Designing a minibinder for a Campylobacter ureolyticus DUF493 protein

A tryptophan on a β-strand is the most distinctive residue of this site on the target, a DUF493 domain-containing protein from Campylobacter ureolyticus. The binder is a miniprotein of 77 residues. Every structure here, and every judgment that binding rises, falls or holds, is computed rather than measured.

Target sequence: MASMCDLKKSPEISYPTLWSYRVILNGDEKIIKKALKGLDIEILPSNKTANLNSYKVSLMVNSKQERDEIFQKLSKISKFVL

Starting binder: SEIEYVEVYIAMVKRVLKFLEKAPPEEAIEILFDDVSLTQNGGIEFRFNLKNVEAEKKRFKKMLSELEERLSRLRSQ

Backbone model:
């Protein structure tokens, strides 16, 4: 039976922290770089479908507010962000 | 905080479930879960068995229920 028993061992979030997003979009990494201009990001391409590319976008974030702002920026240019 | 960590988990599970409600093709599910990990001082990996999408949806729904119970307990402390 699948369970979240490991939540008792889950780490707390403390900033600054490395954070990653899975970004699925119709386009390439240039769109991501433009949306996050000025940030020191790592973009790793992944598999793709006929119309969608997938990227792992990683950076150090300094606060929950910054993490949420980056999620919102990525959401504006993406089909799906995780 | 542990509360924030659990809230992040809940948000991610909800996003996965919303994505799956659209009945995406297997290839789209695969690129979502292509070694995705959430690295927060230890990493979190989501895994998805493409051979049984409906069973995996049920598993994520159960996971969501357990996470919401955990959050409720943390907030009552």
């Amino acid at each position: 039976m699948a369970s979240m028993c490991d939540l008792k061992k889950s780490p707390e979030i403390s900033y600054p922290t490395l954070w990653s997003y899975r970004v699925i979009l119709n386009g390439d990494e240039k769109i991501i770089k433009k949306a996050l201009k000025g940030l020191d990001i790592e973009i790793l391409p992944s598999n793709k479908t006929a119309n969608l590319n997938s990227y792992k976008v990683s950076l150090m974030v300094n606060s929950k507010q910054e993490r949420d702002e980056i999620f919102q920026k990525l959401s504006k240019i993406s089909k799906f962000v995780l | 905080s542990e509360i924030e960590y659990v809230e992040v988990y809940i948000a991610m599970v909800k996003r996965v479930l919303k994505f799956l409600e659209k009945a995406p093709p297997e290839e789209a599910i695969e690129i979502l879960f292509d070694d995705v990990s959430l690295t927060q001082n230890g990493g979190i990996e989501f895994r998805f068995n493409l051979k049984n999408v409906e069973a995996e949806k049920k598993r994520f729904k159960k996971m969501l229920s357990e996470l919401e119970e955990r959050l409720s307990r943390l907030r009552s402390q």

The starting binder meets that tryptophan, target Trp19, with Val8 from its first helix and Leu38 from its first strand. Its second helix lies against target Ile24 and the loop around Thr49, while its third reaches the target's N-terminal segment. Each variant is made from the current lead, initially this design, and compared with it.

1. What does Leu32Gln + Asn41Gln do? Predicted binding is much weaker. Leu32, in the binder's second helix, rests against target Ile24, Phe80 and Leu82, whereas glutamine trades these contacts for a backbone hydrogen bond with target Arg22. Binder loop position 41 loses its marginal contacts, and the pose shifts. Placing a polar amide at a hydrophobic patch is a plausible cause, though the two substitutions are not tested separately.

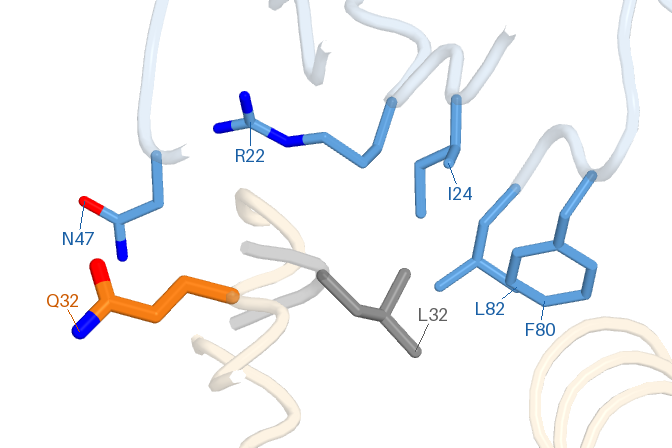
Leu32Gln is shown with the old side chain in gray, the new one in orange, and target residues including Arg22, Ile24, Phe80 and Leu82 in blue. Here and below, any dashes link polar atoms that lie close in one sampled model; the text goes by what most predictions agree on, which may be fewer bonds.

2. How does Glu4Phe fare in the first helix? It comes out far behind in the prediction. The glutamate lies against target Ile13, Tyr15 and Lys64, hydrogen bonds to that tyrosine and forms a salt bridge with target Arg67. A phenyl ring can supply neither polar interaction, which may be why this variant cannot be placed reliably on the target.

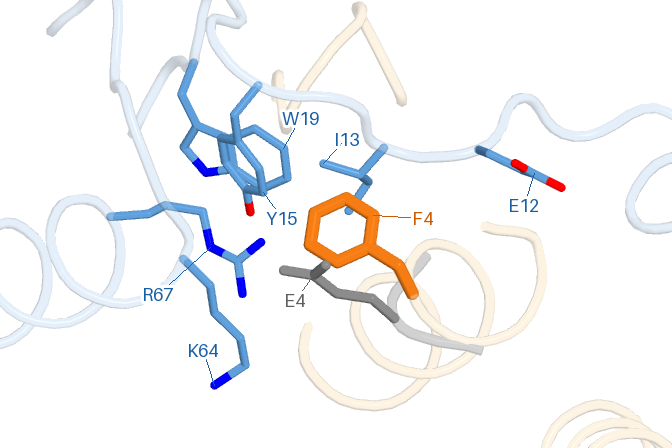
Glu4Phe is laid onto the earlier design's pose, near target Ile13, Tyr15, Lys64 and Arg67.

3. What follows from Leu67Ala in the third helix? The modelled interaction is essentially unchanged. Leucine contacts target Met4 and Leu7, while the shorter alanine only grazes that methionine. This hydrophobic contact near the target's N-terminus therefore seems to contribute little.

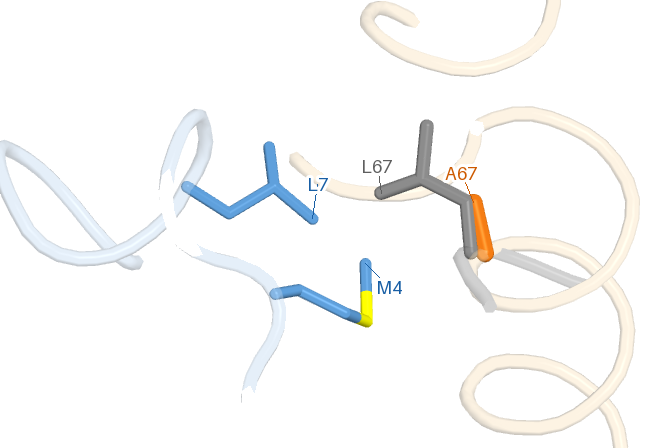
Leu67Ala appears beside target Met4 and Leu7.

4. How does Leu32Trp compare with the current lead? It is expected to reduce affinity. Tryptophan keeps the contact with target Ile24 but gives up those with Phe80 and Leu82. Hydrophobic character alone is apparently insufficient: the compact, branched leucine seems to fit this patch in a way that neither a broad indole nor the earlier glutamine reproduces.

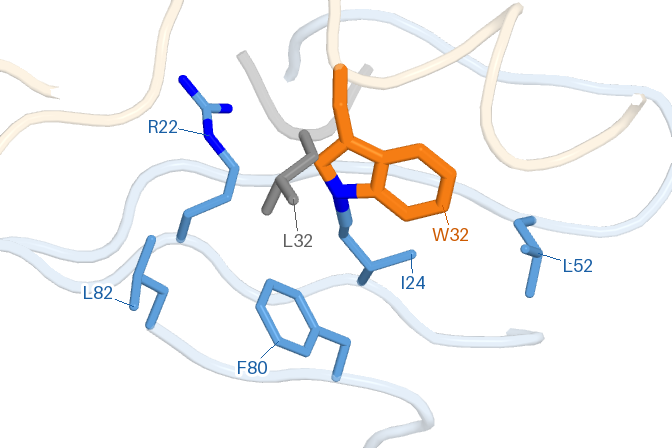
Leu32Trp is drawn among target Arg22, Ile24, Leu52, Phe80 and Leu82.

5. What is the effect of Tyr5Met in the first helix? Predicted binding stays about the same. Tyrosine lies along target Ser10, Pro11 and Ile13, and the flexible methionine along target Pro11, Glu12, Ile13 and Trp19. Binder Glu2 and Tyr9 also reach target Pro11, but binder Arg15 leaves target Leu82. The gains and losses appear to balance.

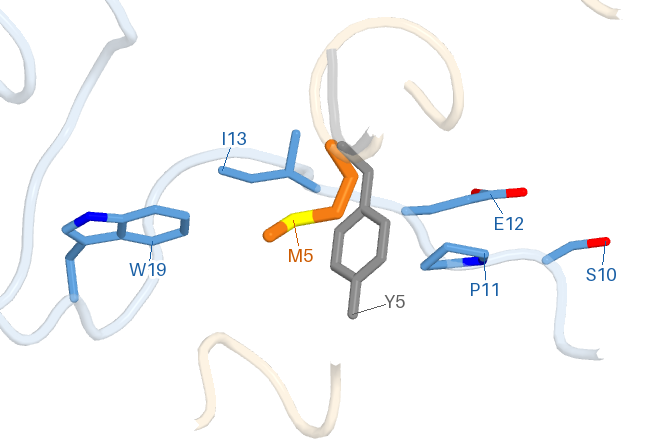
Tyr5Met is shown with target Ser10 through Ile13 and Trp19.

6. What happens with Ala28Tyr in the second helix? The variant comes out level in the prediction. Alanine merely brushes target Thr49, whereas the long aromatic side chain reaches target Leu52 and Lys79. Neighboring binder glutamates add contacts too, but binder Arg15 parts from target Phe80, and binder Asp34 loses its hydrogen bond to target Ser46, perhaps cancelling any benefit.

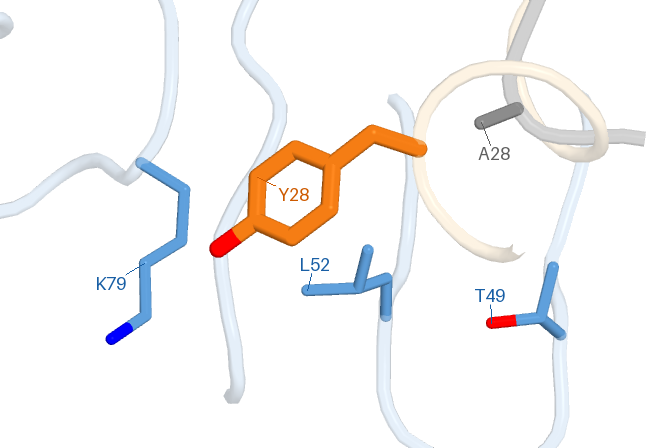
Ala28Tyr is pictured with target Thr49, Leu52 and Lys79.

7. How does Gln40His in the first strand perform? Expected affinity hardly moves. Glutamine only skims target Thr17 and Leu18, and histidine makes no lasting contact. In this pose, the position seems to have little to lose, and the imidazole ring finds no partner on the target.

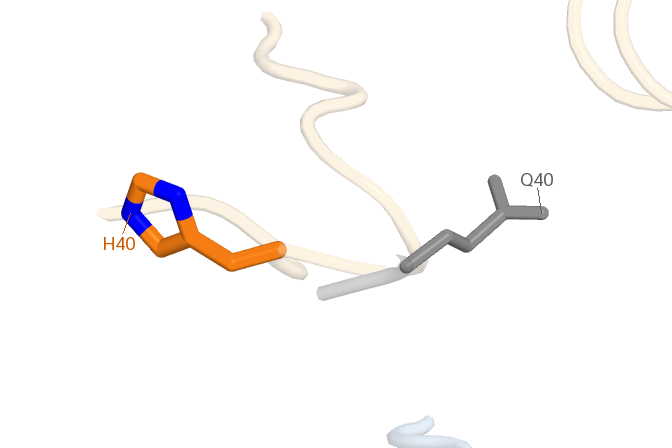
Gln40His is shown with the old binder laid onto the new pose and no target residue near enough to draw.

8. What comes of Ser37Glu + Phe46Leu, one in each strand? The predicted stability of the complex is about the same. Serine's faint contact with target Ser20 and Lys56 disappears, and glutamate forms no steady salt bridge with that lysine. At binder position 46, either hydrophobic side chain only grazes target Leu82, so both positions look peripheral.

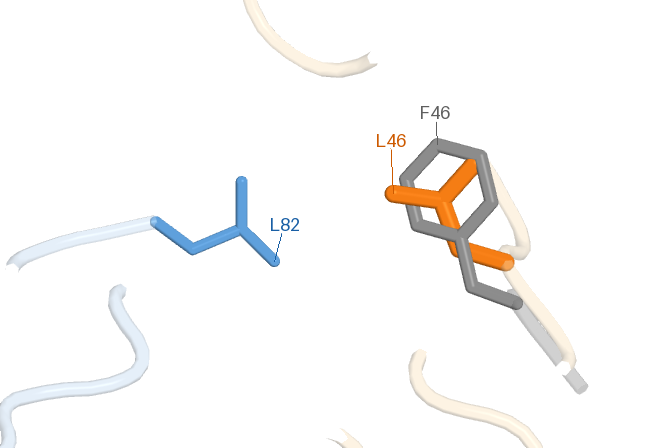
Phe46Leu appears next to target Leu82.

9. Where does Glu4Lys leave the design? The modelled interaction gets much weaker, and no dependable pose emerges. Lysine puts a positive charge where glutamate pairs with target Arg67, close to target Lys64. Repulsion may add to the damage, but uncharged phenylalanine also does badly, which points to the missing carboxylate as the shared cause.

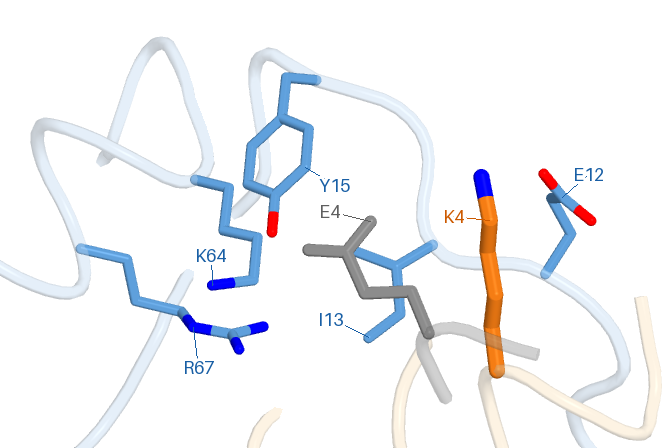
Glu4Lys is drawn with target Ile13, Tyr15, Lys64 and Arg67.

10. What does Glu4Ile + Ala28Ile bring? The pair is predicted to destabilize the complex greatly, leaving the binder's placement uncertain. Isoleucine cannot replace glutamate's polar bonds to target Tyr15 and Arg67. The effect of the second substitution, near target Thr49, is unknown, but that position accepts tyrosine, while every variant lacking binder Glu4 falls far behind.

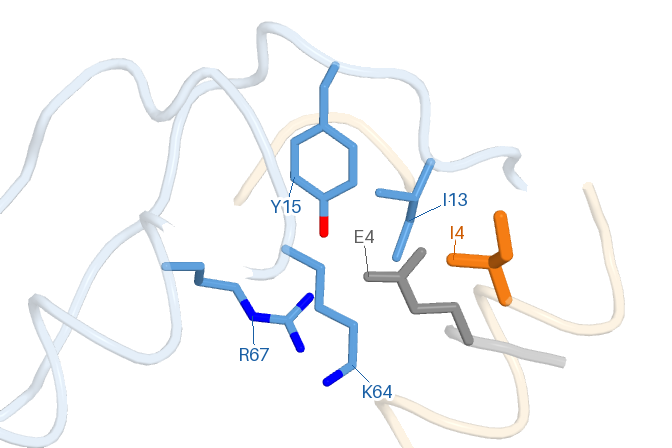
Glu4Ile is shown alongside target Ile13, Tyr15, Lys64 and Arg67.

11. How does Ala23Met fare in the loop after the first helix? It comes out ahead in the prediction and becomes the current lead. Alanine has no lasting contact, but methionine extends to target Leu52 and Phe80, and covering these nonpolar side chains probably explains the gain. The pose also shifts: binder Phe19 picks up target Ile24 and Leu82, while binder Met12 and Arg15 let go of that leucine.

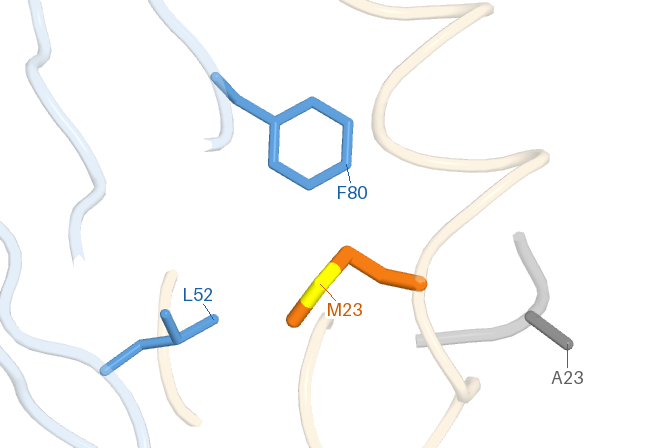
Ala23Met is shown near target Leu52 and Phe80, with the old binder laid onto the new pose.

12. What happens with Phe33Gly in the loop after the second helix? Predicted binding is stronger, so the substitution joins Met23 in the current lead. Both residues only brush target Asn47, and that contact does not explain the result. Next door, binder Leu32 settles against target Arg22 and Ile24, although a nearby salt bridge and backbone hydrogen bond are lost. Glycine's flexibility may permit this repacking.

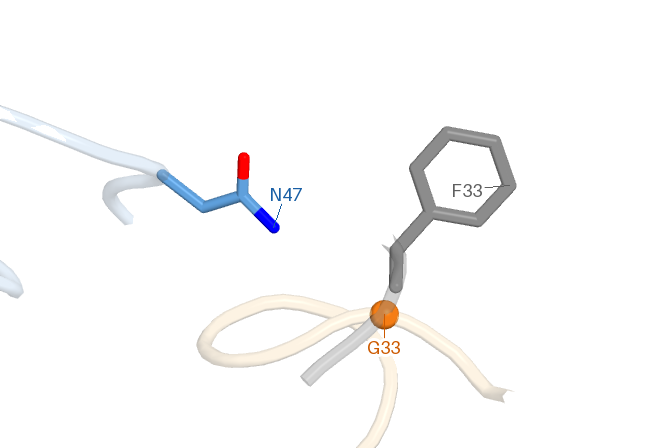
Phe33Gly appears beside target Asn47.

13. What is the effect of Phe19Asp in the first helix? It is expected to reduce affinity sharply. The phenyl ring spans target Ile24 and Phe80. Aspartate still touches the latter and hydrogen bonds to the backbone of target Val81, but no longer reaches the isoleucine. The new bond probably cannot repay the cost of replacing an aromatic ring with a charge in hydrophobic surroundings.

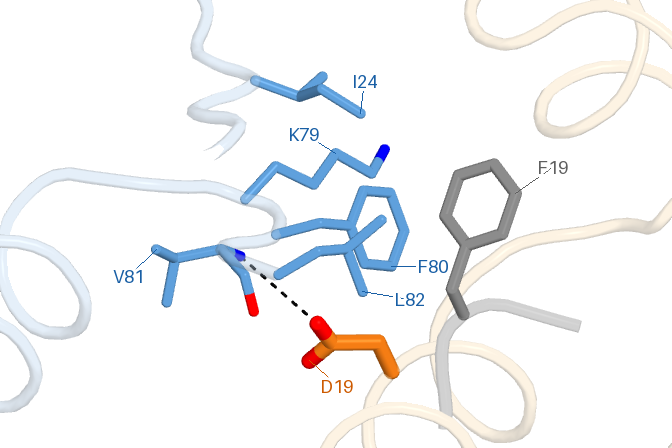
Phe19Asp is drawn among target Ile24, Phe80, Val81 and Leu82.

14. How does Arg15Gly perform, one turn earlier in that helix? The modelled interaction gets weaker. Arginine's long side chain leans on target Phe71, whereas glycine only skims target Val81 and Leu82. Binder Glu4 also loses its salt bridge with target Arg67. These losses, and glycine's tendency to loosen helices, may outweigh the contacts gained by binder Tyr5 and Glu7.

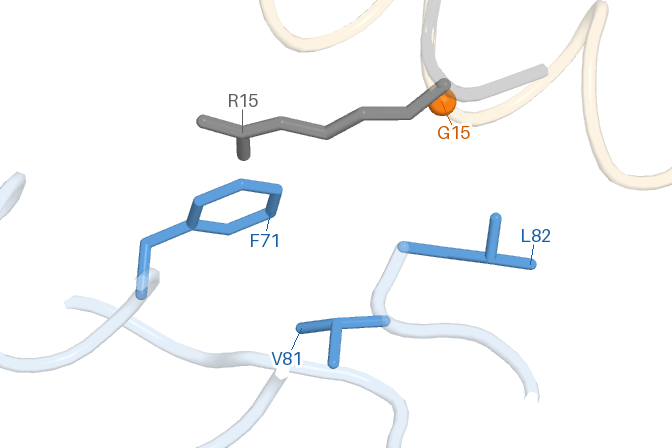
Arg15Gly is pictured with target Phe71, Val81 and Leu82.

15. What follows from Leu38Glu + Gly43Tyr in the two strands? Predicted binding is roughly unchanged, and neither is carried forward. Binder position 38 exchanges hydrophobic contact with target Leu82 for a salt bridge with target Arg22. Where glycine has no steady partner, tyrosine lies against target Ile13 and Trp19 and hydrogen bonds to the backbone of target Ser14. The substitutions may offset each other, or each may matter little.

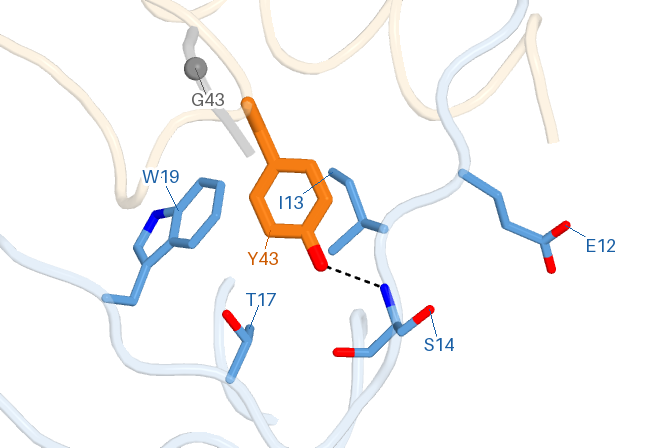
Gly43Tyr is shown with target Ile13, Ser14, Thr17 and Trp19.

16. What does Tyr5Met + Phe46Leu do? The pair is expected to enhance affinity, and both enter the current lead. Tyrosine here contacts only target Pro11, while methionine adds target Glu12 and Ile13. Binder position 46 has no steady contact before or after, though nearby binder Ile44 now meets target Trp19. Neither substitution can take the credit alone, and each appears in a neutral variant of the starting design.

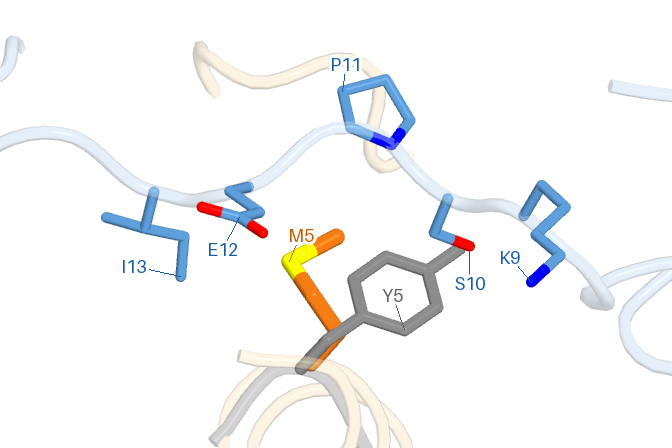
Tyr5Met is drawn along target Lys9 through Ile13.

17. How does Met5Tyr + Gly43Pro compare? It comes out about even in the prediction, and the current lead stays. The restored tyrosine keeps target Pro11 and Ile13 and swaps Glu12 for Ser10. Proline, like glycine, only grazes target Pro11, and binder Ile44 leaves target Trp19. This suggests that neither the methionine nor that tryptophan contact is indispensable, at least with the proline present.

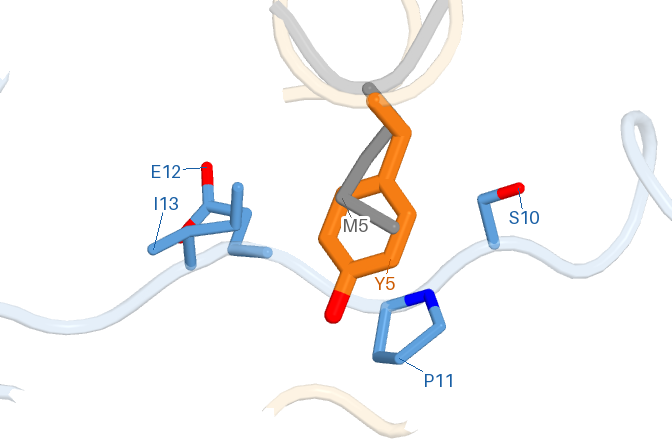
Met5Tyr appears with target Ser10, Pro11, Glu12 and Ile13.

18. What comes of Glu2His + Gly42Ile? Expected affinity remains similar, so neither is kept. Histidine, at the start of the first helix, gains only faint contact with target Lys8 and Ser10. Isoleucine, in the loop between the strands, reaches target Ile13 and Trp19, but binder Ile44 loses that tryptophan and binder Asn41 its hydrogen bond to target Thr17. One hydrophobic contact seems simply to replace another.

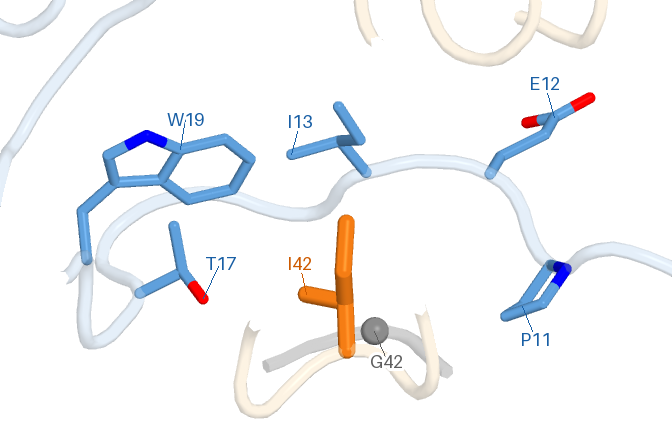
Gly42Ile is pictured near target Pro11, Ile13, Thr17 and Trp19.

The best design overall is variant 16, which carries Tyr5Met + Ala23Met + Phe33Gly + Phe46Leu. Its predicted binding is much stronger than that of the starting design, and its interface is modelled with confidence.

Final binder: SEIEMVEVYIAMVKRVLKFLEKMPPEEAIEILGDDVSLTQNGGIELRFNLKNVEAEKKRFKKMLSELEERLSRLRSQ

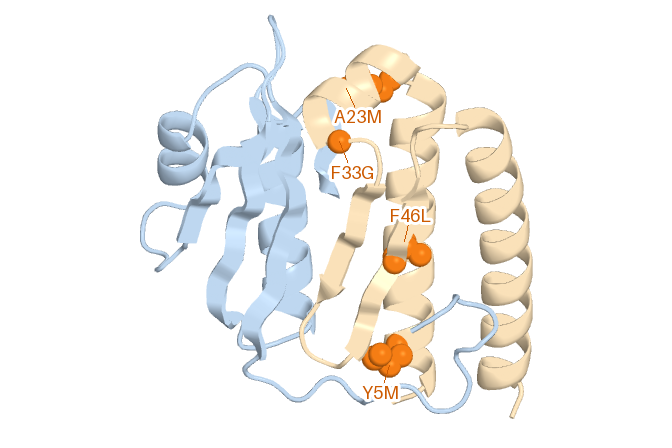
The whole final complex is shown with the target in pale blue, the binder in pale orange, and side chains that differ from the start as orange spheres.

What, then, does this target want from a binder? The predictions favor a polar anchor together with well-fitted hydrophobic side chains. The anchor is binder Glu4, whose carboxylate engages target Tyr15 and Arg67. The hydrophobic surface formed by target Ile24, Leu52 and Phe80 is best served by an aromatic ring at binder position 19, a long nonpolar methionine at 23 and a compact leucine at 32, with glycine preferred over phenylalanine at 33. Arginine at binder position 15, against target Phe71, is favored over glycine.

Around target Trp19, binder Val8, Gln40 and Ile44 make contact in the final model, and binder Ile31 lies against the target's Thr49 loop, though no variant tests positions 8, 31 or 44. Binder Met5 and Leu46 help as a pair, with their separate roles unresolved, and variants that add bulk at 42 or 43 bring no net gain. The predictions argue against removing the anchoring carboxylate, putting aspartate at 19, placing glycine at 15, or giving position 32 an oversized side chain or, less certainly, a polar one.